# Designing an antibody against a helix and strand of a KH domain

A surface that mixes lysines, small polar groups and hydrocarbon poses a chemical problem: a binder must cover it while making up for the water it strips from every polar atom. Here that surface belonged to the KH domain of heterogeneous nuclear RNP K-like protein 2 from Saccharomyces cerevisiae, and the binder was an antibody Fv. All structures and binding effects described here were predicted, and none was measured.

Target sequence: IGYVRLIVANSHISSIIGKAGATIKSLINKHGVKIVASKDFLPASDERIIEIQGFPGSITNVLIEI

Starting design: VH: QVQLVQSGAEVKKPGSSVKVSCKASGGSISDNDISWVRQAPGQGLEWMGWIIVIDGYTNYAQKFQGRVIITADESSNTAYMELNSLKSEDTAVYYCAKIMLNEPEELVFSGGLGLDIWGQGTMVTVSS VL: DIVLTQTPLSLPVSLGDQASISCRSSQSLELFDDESYLHWYLQKPGQSPKLLIYKGSNRFSGVPDRFSGSGSGTDFTLKISRVEAEDLGVYFCSQGLPRNPYTFGAGTKLELK

Numbering is sequential along each chain. Binder residues carry the label VH or VL, and unlabelled residues belong to the target. Each variant was made from, and compared with, the best design so far, called the incumbent.

## CDR-H2 and the target helix

The first variant combined I to P at VH position 52 with L to V at VH position 107. The isoleucine had rested against S26, N29 and K30 on the helix, while the leucine, in CDR-H3, had touched A37 and K39 and paired its backbone with that of A37. In the prediction, the pair seemed to hurt binding and was dropped. No reliable pose emerged. Proline may have distorted its loop, or valine may have reached too little of the target, but the effects could not be separated.

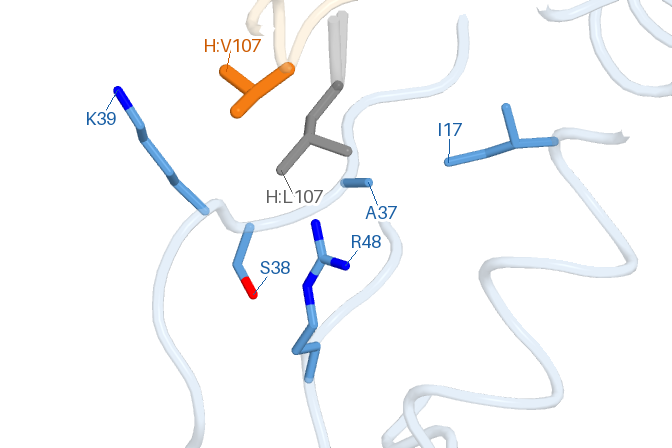
L to V at VH position 107 near A37 and K39, with the old side chain gray, the new one orange and target residues blue. These views use one predicted model apiece and draw its polar contacts as dashes; a bond that most other predictions lack is treated as absent in the text.

Next came D to I at VH position 55, where aspartate had made a hydrogen bond to S26 and a salt bridge to K30. A quick reading of the model suggested much weaker binding, so the incumbent stayed. The variant could not be placed with confidence, but an isoleucine side chain can make neither interaction, which probably explained the loss.

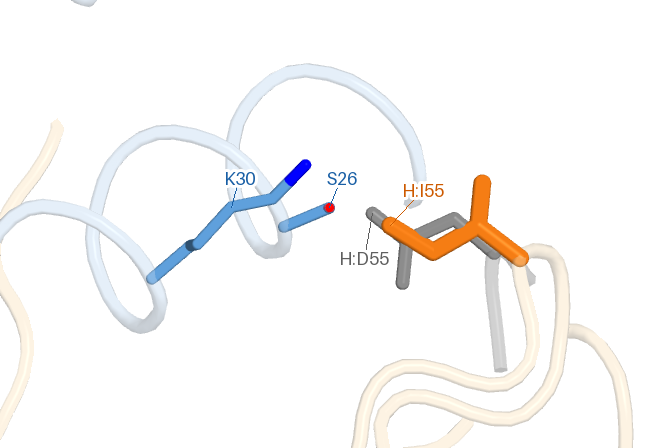
D to I at VH position 55 beside S26 and K30, with the variant laid onto the incumbent's pose.

## CDR-L1 and the target strands

The change of E to D at VL position 35 shortened a side chain that had formed a salt bridge with K34. According to the structural model, it increased binding, and the variant became the incumbent. Aspartate kept the same bridge, so the contacts alone did not explain the gain. Perhaps the shorter chain gave up less freedom on binding.

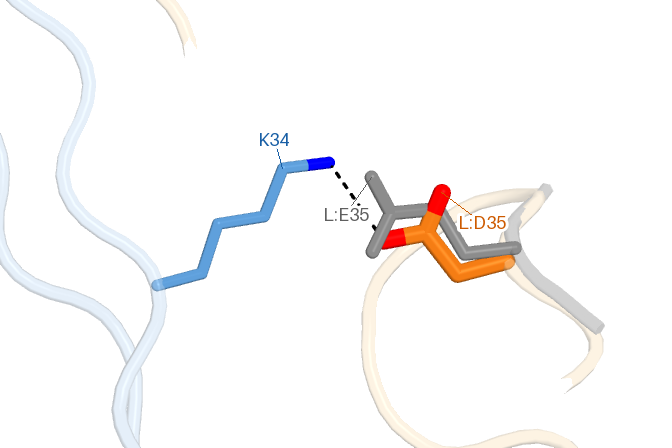
E to D at VL position 35, shown with K34.

Nearby, D to E at VL position 33 lengthened a residue that had been hydrogen-bonded to Y3. This seemed not to matter for predicted binding, and aspartate was retained. Glutamate only grazed Y3 and K34, while VH E106 gained a salt bridge to K39. The loss and the gain may have cancelled.

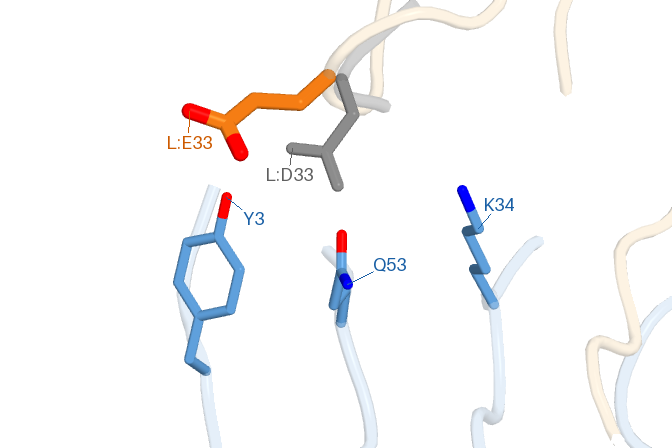
D to E at VL position 33, shown with Y3, K34 and Q53.

## The loops around the helix and strand edge

In CDR-H1, D to I at VH position 33 replaced an aspartate that had lain against K25 and hydrogen-bonded to N29. On a quick look at the prediction, it seemed to help binding, and it was carried forward. Isoleucine packed against both residues, and the backbone of VH G112 gained a hydrogen bond to N29, although VH I52 lost contact with N29 and VH L107 with K39. Hydrocarbon plausibly suited the nonpolar stem of the lysine, while N29 still found a polar partner.

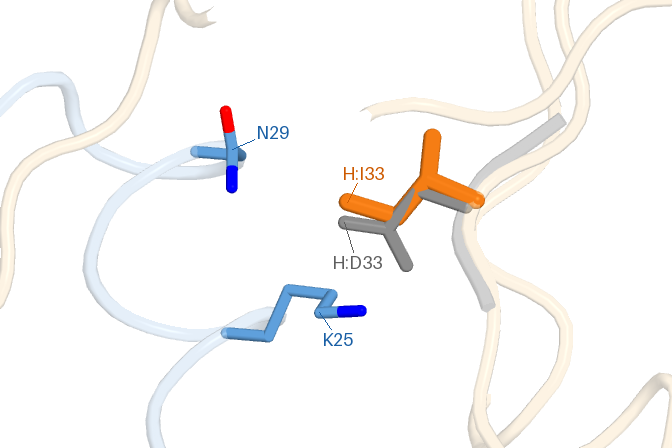
D to I at VH position 33, shown with K25 and N29.

The change of F to M at VH position 109 removed a CDR-H3 ring that had nestled against I17, I24 and I28, at a residue whose backbone paired with I35. The structural model indicated a large decrease in binding, and phenylalanine stayed. Methionine preserved the backbone pairing and touched I24 and I28, but missed I17. The bond from VH G112 to N29 also disappeared, though VH L107 regained K39. A flexible chain probably filled this hydrophobic patch less well than a broad, rigid ring.

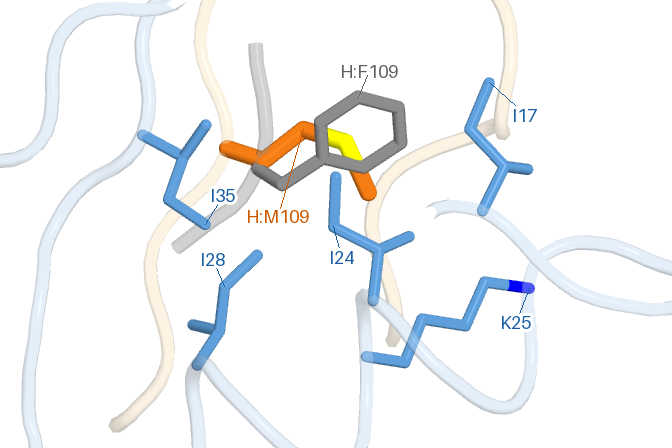
F to M at VH position 109 among I17, I24, I28 and I35.

With G to N at VH position 112, a side chain was added where the backbone had bonded to N29. The computed verdict was that this hurt binding, so it was discarded. The backbone bond survived, and VL D33 picked up a hydrogen bond to Y3, leaving the loss unexplained by contacts. The loop may have needed glycine's small size or conformational freedom.

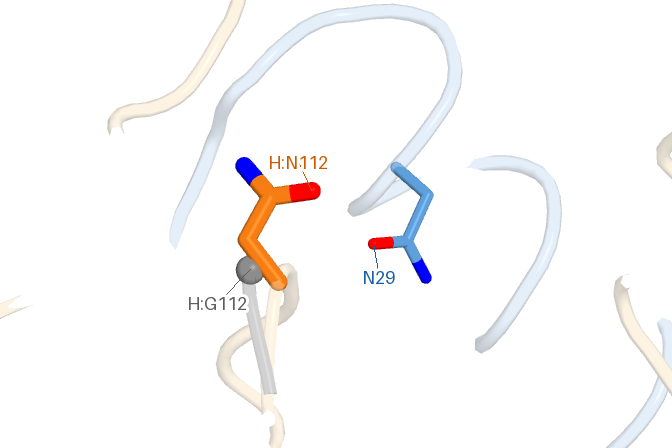
G to N at VH position 112, shown with N29.

Another variant joined I to R at VH position 52 with L to R at VL position 31. The isoleucine had touched S26 and K30, and the leucine had covered I1 and F55. At a glance, predicted binding was far weaker, and neither change was kept. There was no trustworthy pose to inspect. One arginine may have repelled K30, and the other may have brought charge onto a nonpolar patch, but neither could be singled out.

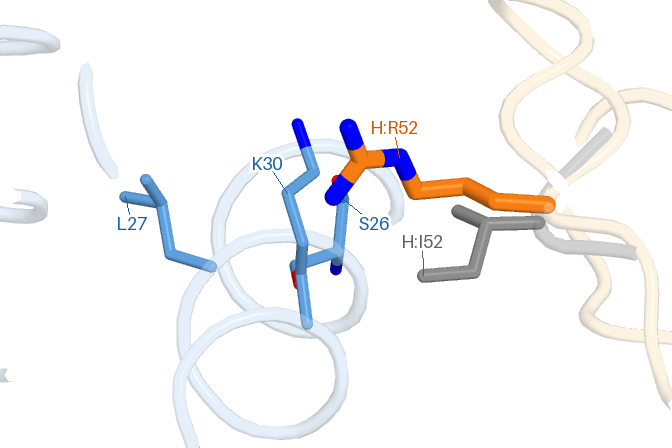
I to R at VH position 52 near S26, L27 and K30, with the variant laid onto the incumbent's pose.

The change of G to A at VH position 112 added only a methyl group to the glycine that bonded to N29. According to the model, binding decreased, and the incumbent stood. Again the backbone bond remained. Since a polar and a small nonpolar side chain both did worse, tight space or a backbone shape favoring glycine seemed likelier than a matter of polarity.

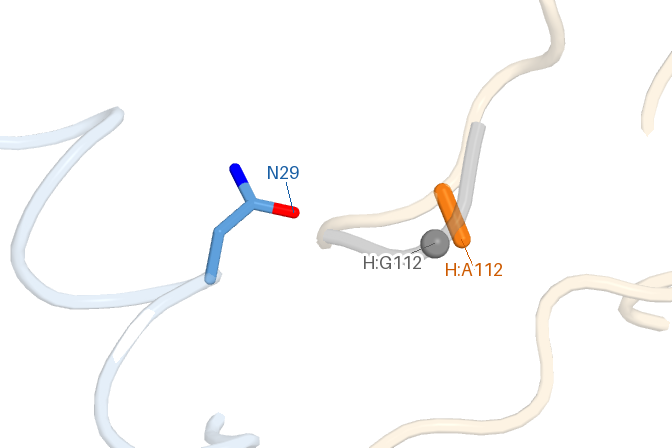
G to A at VH position 112, shown with N29.

Then I to N at VH position 52 was paired with L to M at VH position 107. The isoleucine had contacted S26 and K30, and the leucine had held A37 through both packing and a backbone bond. The pair seemed to hurt predicted binding badly and was set aside. Asparagine touched and hydrogen-bonded to S26 but lost K30. Methionine kept both interactions with A37 and also reached I17 and K39. Lost packing on K30 was a possible cause, though this variant alone could not establish it.

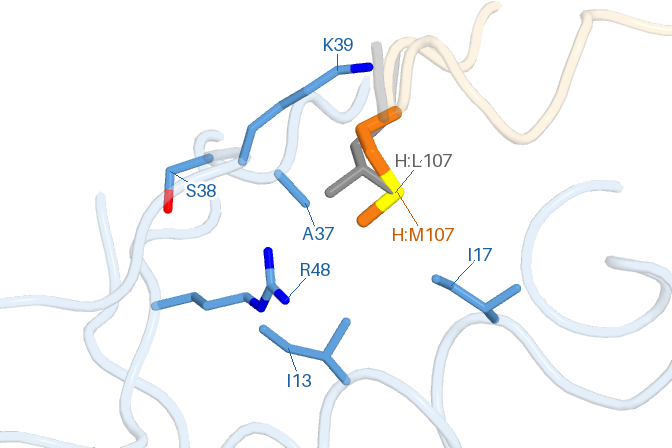
L to M at VH position 107 in the paired variant, shown with I17, A37 and K39.

The following variant carried only L to M at VH position 107, replacing the same leucine beside A37. A quick pass over the prediction showed it to be roughly binding-neutral, so leucine stayed. Methionine reproduced the packing and backbone bond at A37. This pointed to asparagine at VH position 52 as the main liability in the preceding pair.

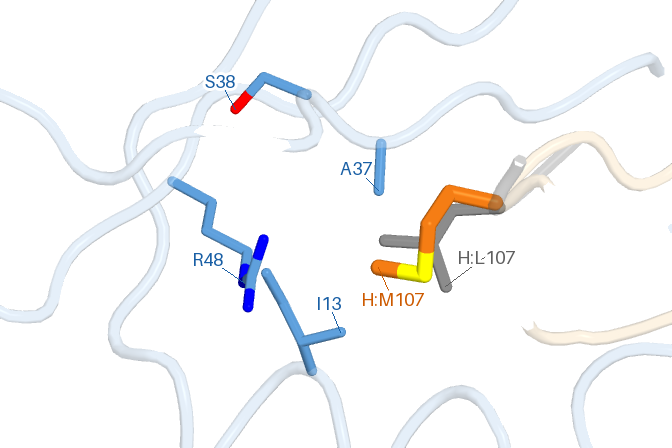
L to M at VH position 107 alone, shown with I13, A37, S38 and R48.

## The surroundings of K25 and K34

The change of D to K at VH position 31 reversed the charge of a CDR-H1 residue that had touched A20 and made a backbone hydrogen bond to K25. In the structural model, binding fell sharply, and the change was rejected. Lysine still touched A20, and VH L107 regained K39, but the bond to K25 was gone. A positive charge near K19 and K25 was probably unfavorable.

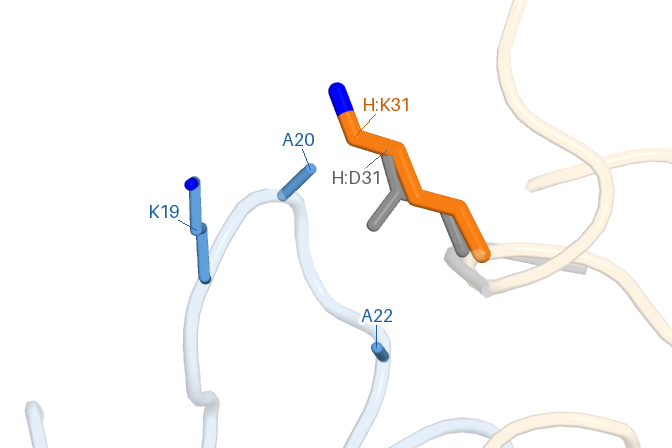
D to K at VH position 31, shown with K19, A20 and A22.

Within CDR-H3, L to D at VH position 101 came together with S to T at VH position 110. The leucine had only brushed K25, and the serine had rested against K34. The prediction suggested that the pair helped binding, and both changes entered the incumbent. Aspartate formed a salt bridge with K25, threonine made only glancing contact with I28, V33 and K34, and VH L107 again reached K39. The new bridge offered a plausible explanation, but neither change was tested alone.

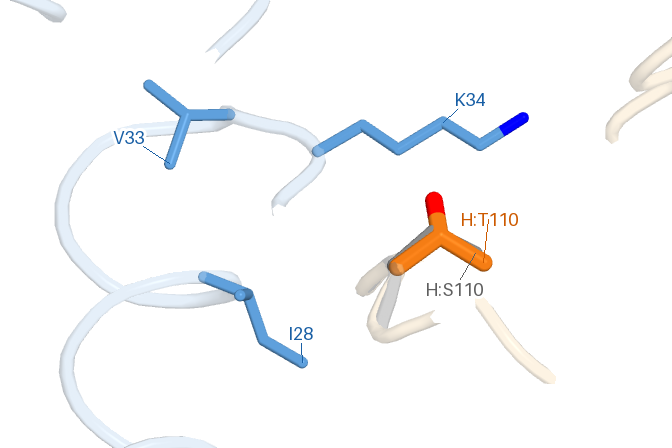
S to T at VH position 110, shown with I28, V33 and K34.

Two starting residues were restored by I to D at VH position 33 and D to E at VL position 35. The isoleucine had packed against K25 and N29, and the aspartate had bridged to K34. In brief, modelled binding seemed to suffer, and the incumbent remained. VH D33 hydrogen-bonded to N29 but lacked the packing. VL E35 kept its bridge, and VL D33 added another to K34. The result agreed with the earlier single changes, and suggested that an extra salt bridge need not outweigh losses elsewhere.

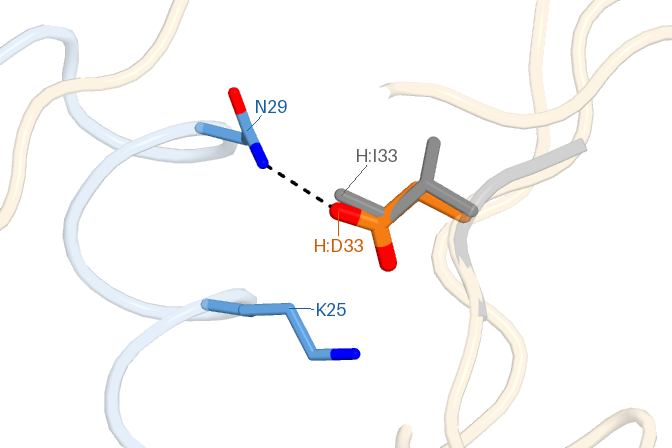
I to D at VH position 33, shown with K25 and N29.

The change of I to R at VH position 33 was combined with L to I at VL position 31. The old VH residue had lain against K25 and N29, and the old VL residue against I1 and F55. According to the structural model, binding decreased greatly, and the pair was dropped. VL I31 kept both contacts. Arginine touched and hydrogen-bonded to N29 but lost K25, and packing also vanished between VH D31 and A20, VH W50 and N29, and VH I54 and A22. A bulky cation may have pushed these loops off the helix, although a contribution from the VL change could not be excluded.

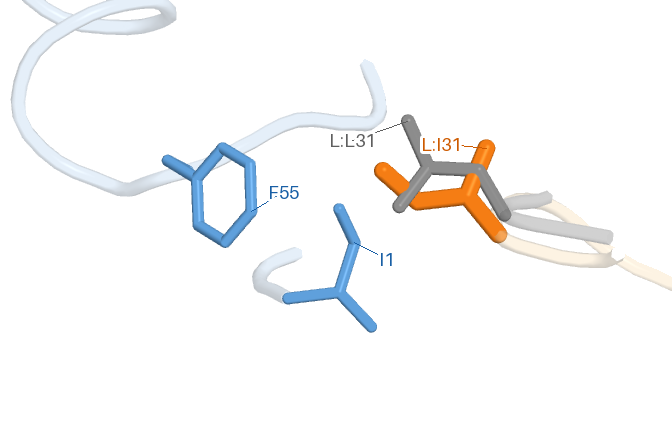
L to I at VL position 31, shown with I1 and F55.

## The interface as a whole

The best design carried D to I at VH position 33, L to D at VH position 101, S to T at VH position 110 and E to D at VL position 35. It was predicted to bind far better than the start, with a confidently modelled interface.

Final design: VH: QVQLVQSGAEVKKPGSSVKVSCKASGGSISDNIISWVRQAPGQGLEWMGWIIVIDGYTNYAQKFQGRVIITADESSNTAYMELNSLKSEDTAVYYCAKIMDNEPEELVFTGGLGLDIWGQGTMVTVSS VL: DIVLTQTPLSLPVSLGDQASISCRSSQSLELFDDDSYLHWYLQKPGQSPKLLIYKGSNRFSGVPDRFSGSGSGTDFTLKISRVEAEDLGVYFCSQGLPRNPYTFGAGTKLELK

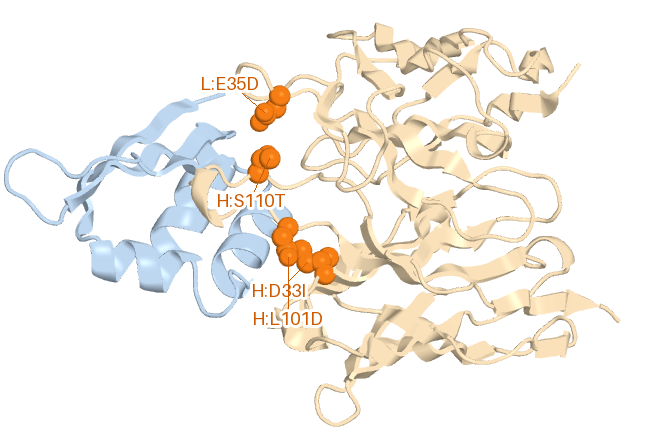
The final complex, with the target pale blue, the binder pale orange and side chains that differ from the start as orange spheres.

The predictions favored hydrophobic packing along the helix: an aromatic ring at VH 109 against the target's isoleucines, and isoleucine at VH 33 and probably VH 52. They favored aspartates near the lysines, at VH 31 by K25, VH 55 by K30 and VL 35 by K34. Aspartate at VH 101 fitted this pattern, though it was seen only alongside threonine at VH 110. Backbone bonds from VH 107 and VH 109 held the strand edge, with leucine or methionine acceptable at VH 107, while VL L31 and VL F32 covered the patch around I1.

The predictions argued against adding positive charge near the lysines, removing the acid at VH 55, replacing the ring at VH 109 with a flexible chain, or putting a side chain on VH G112.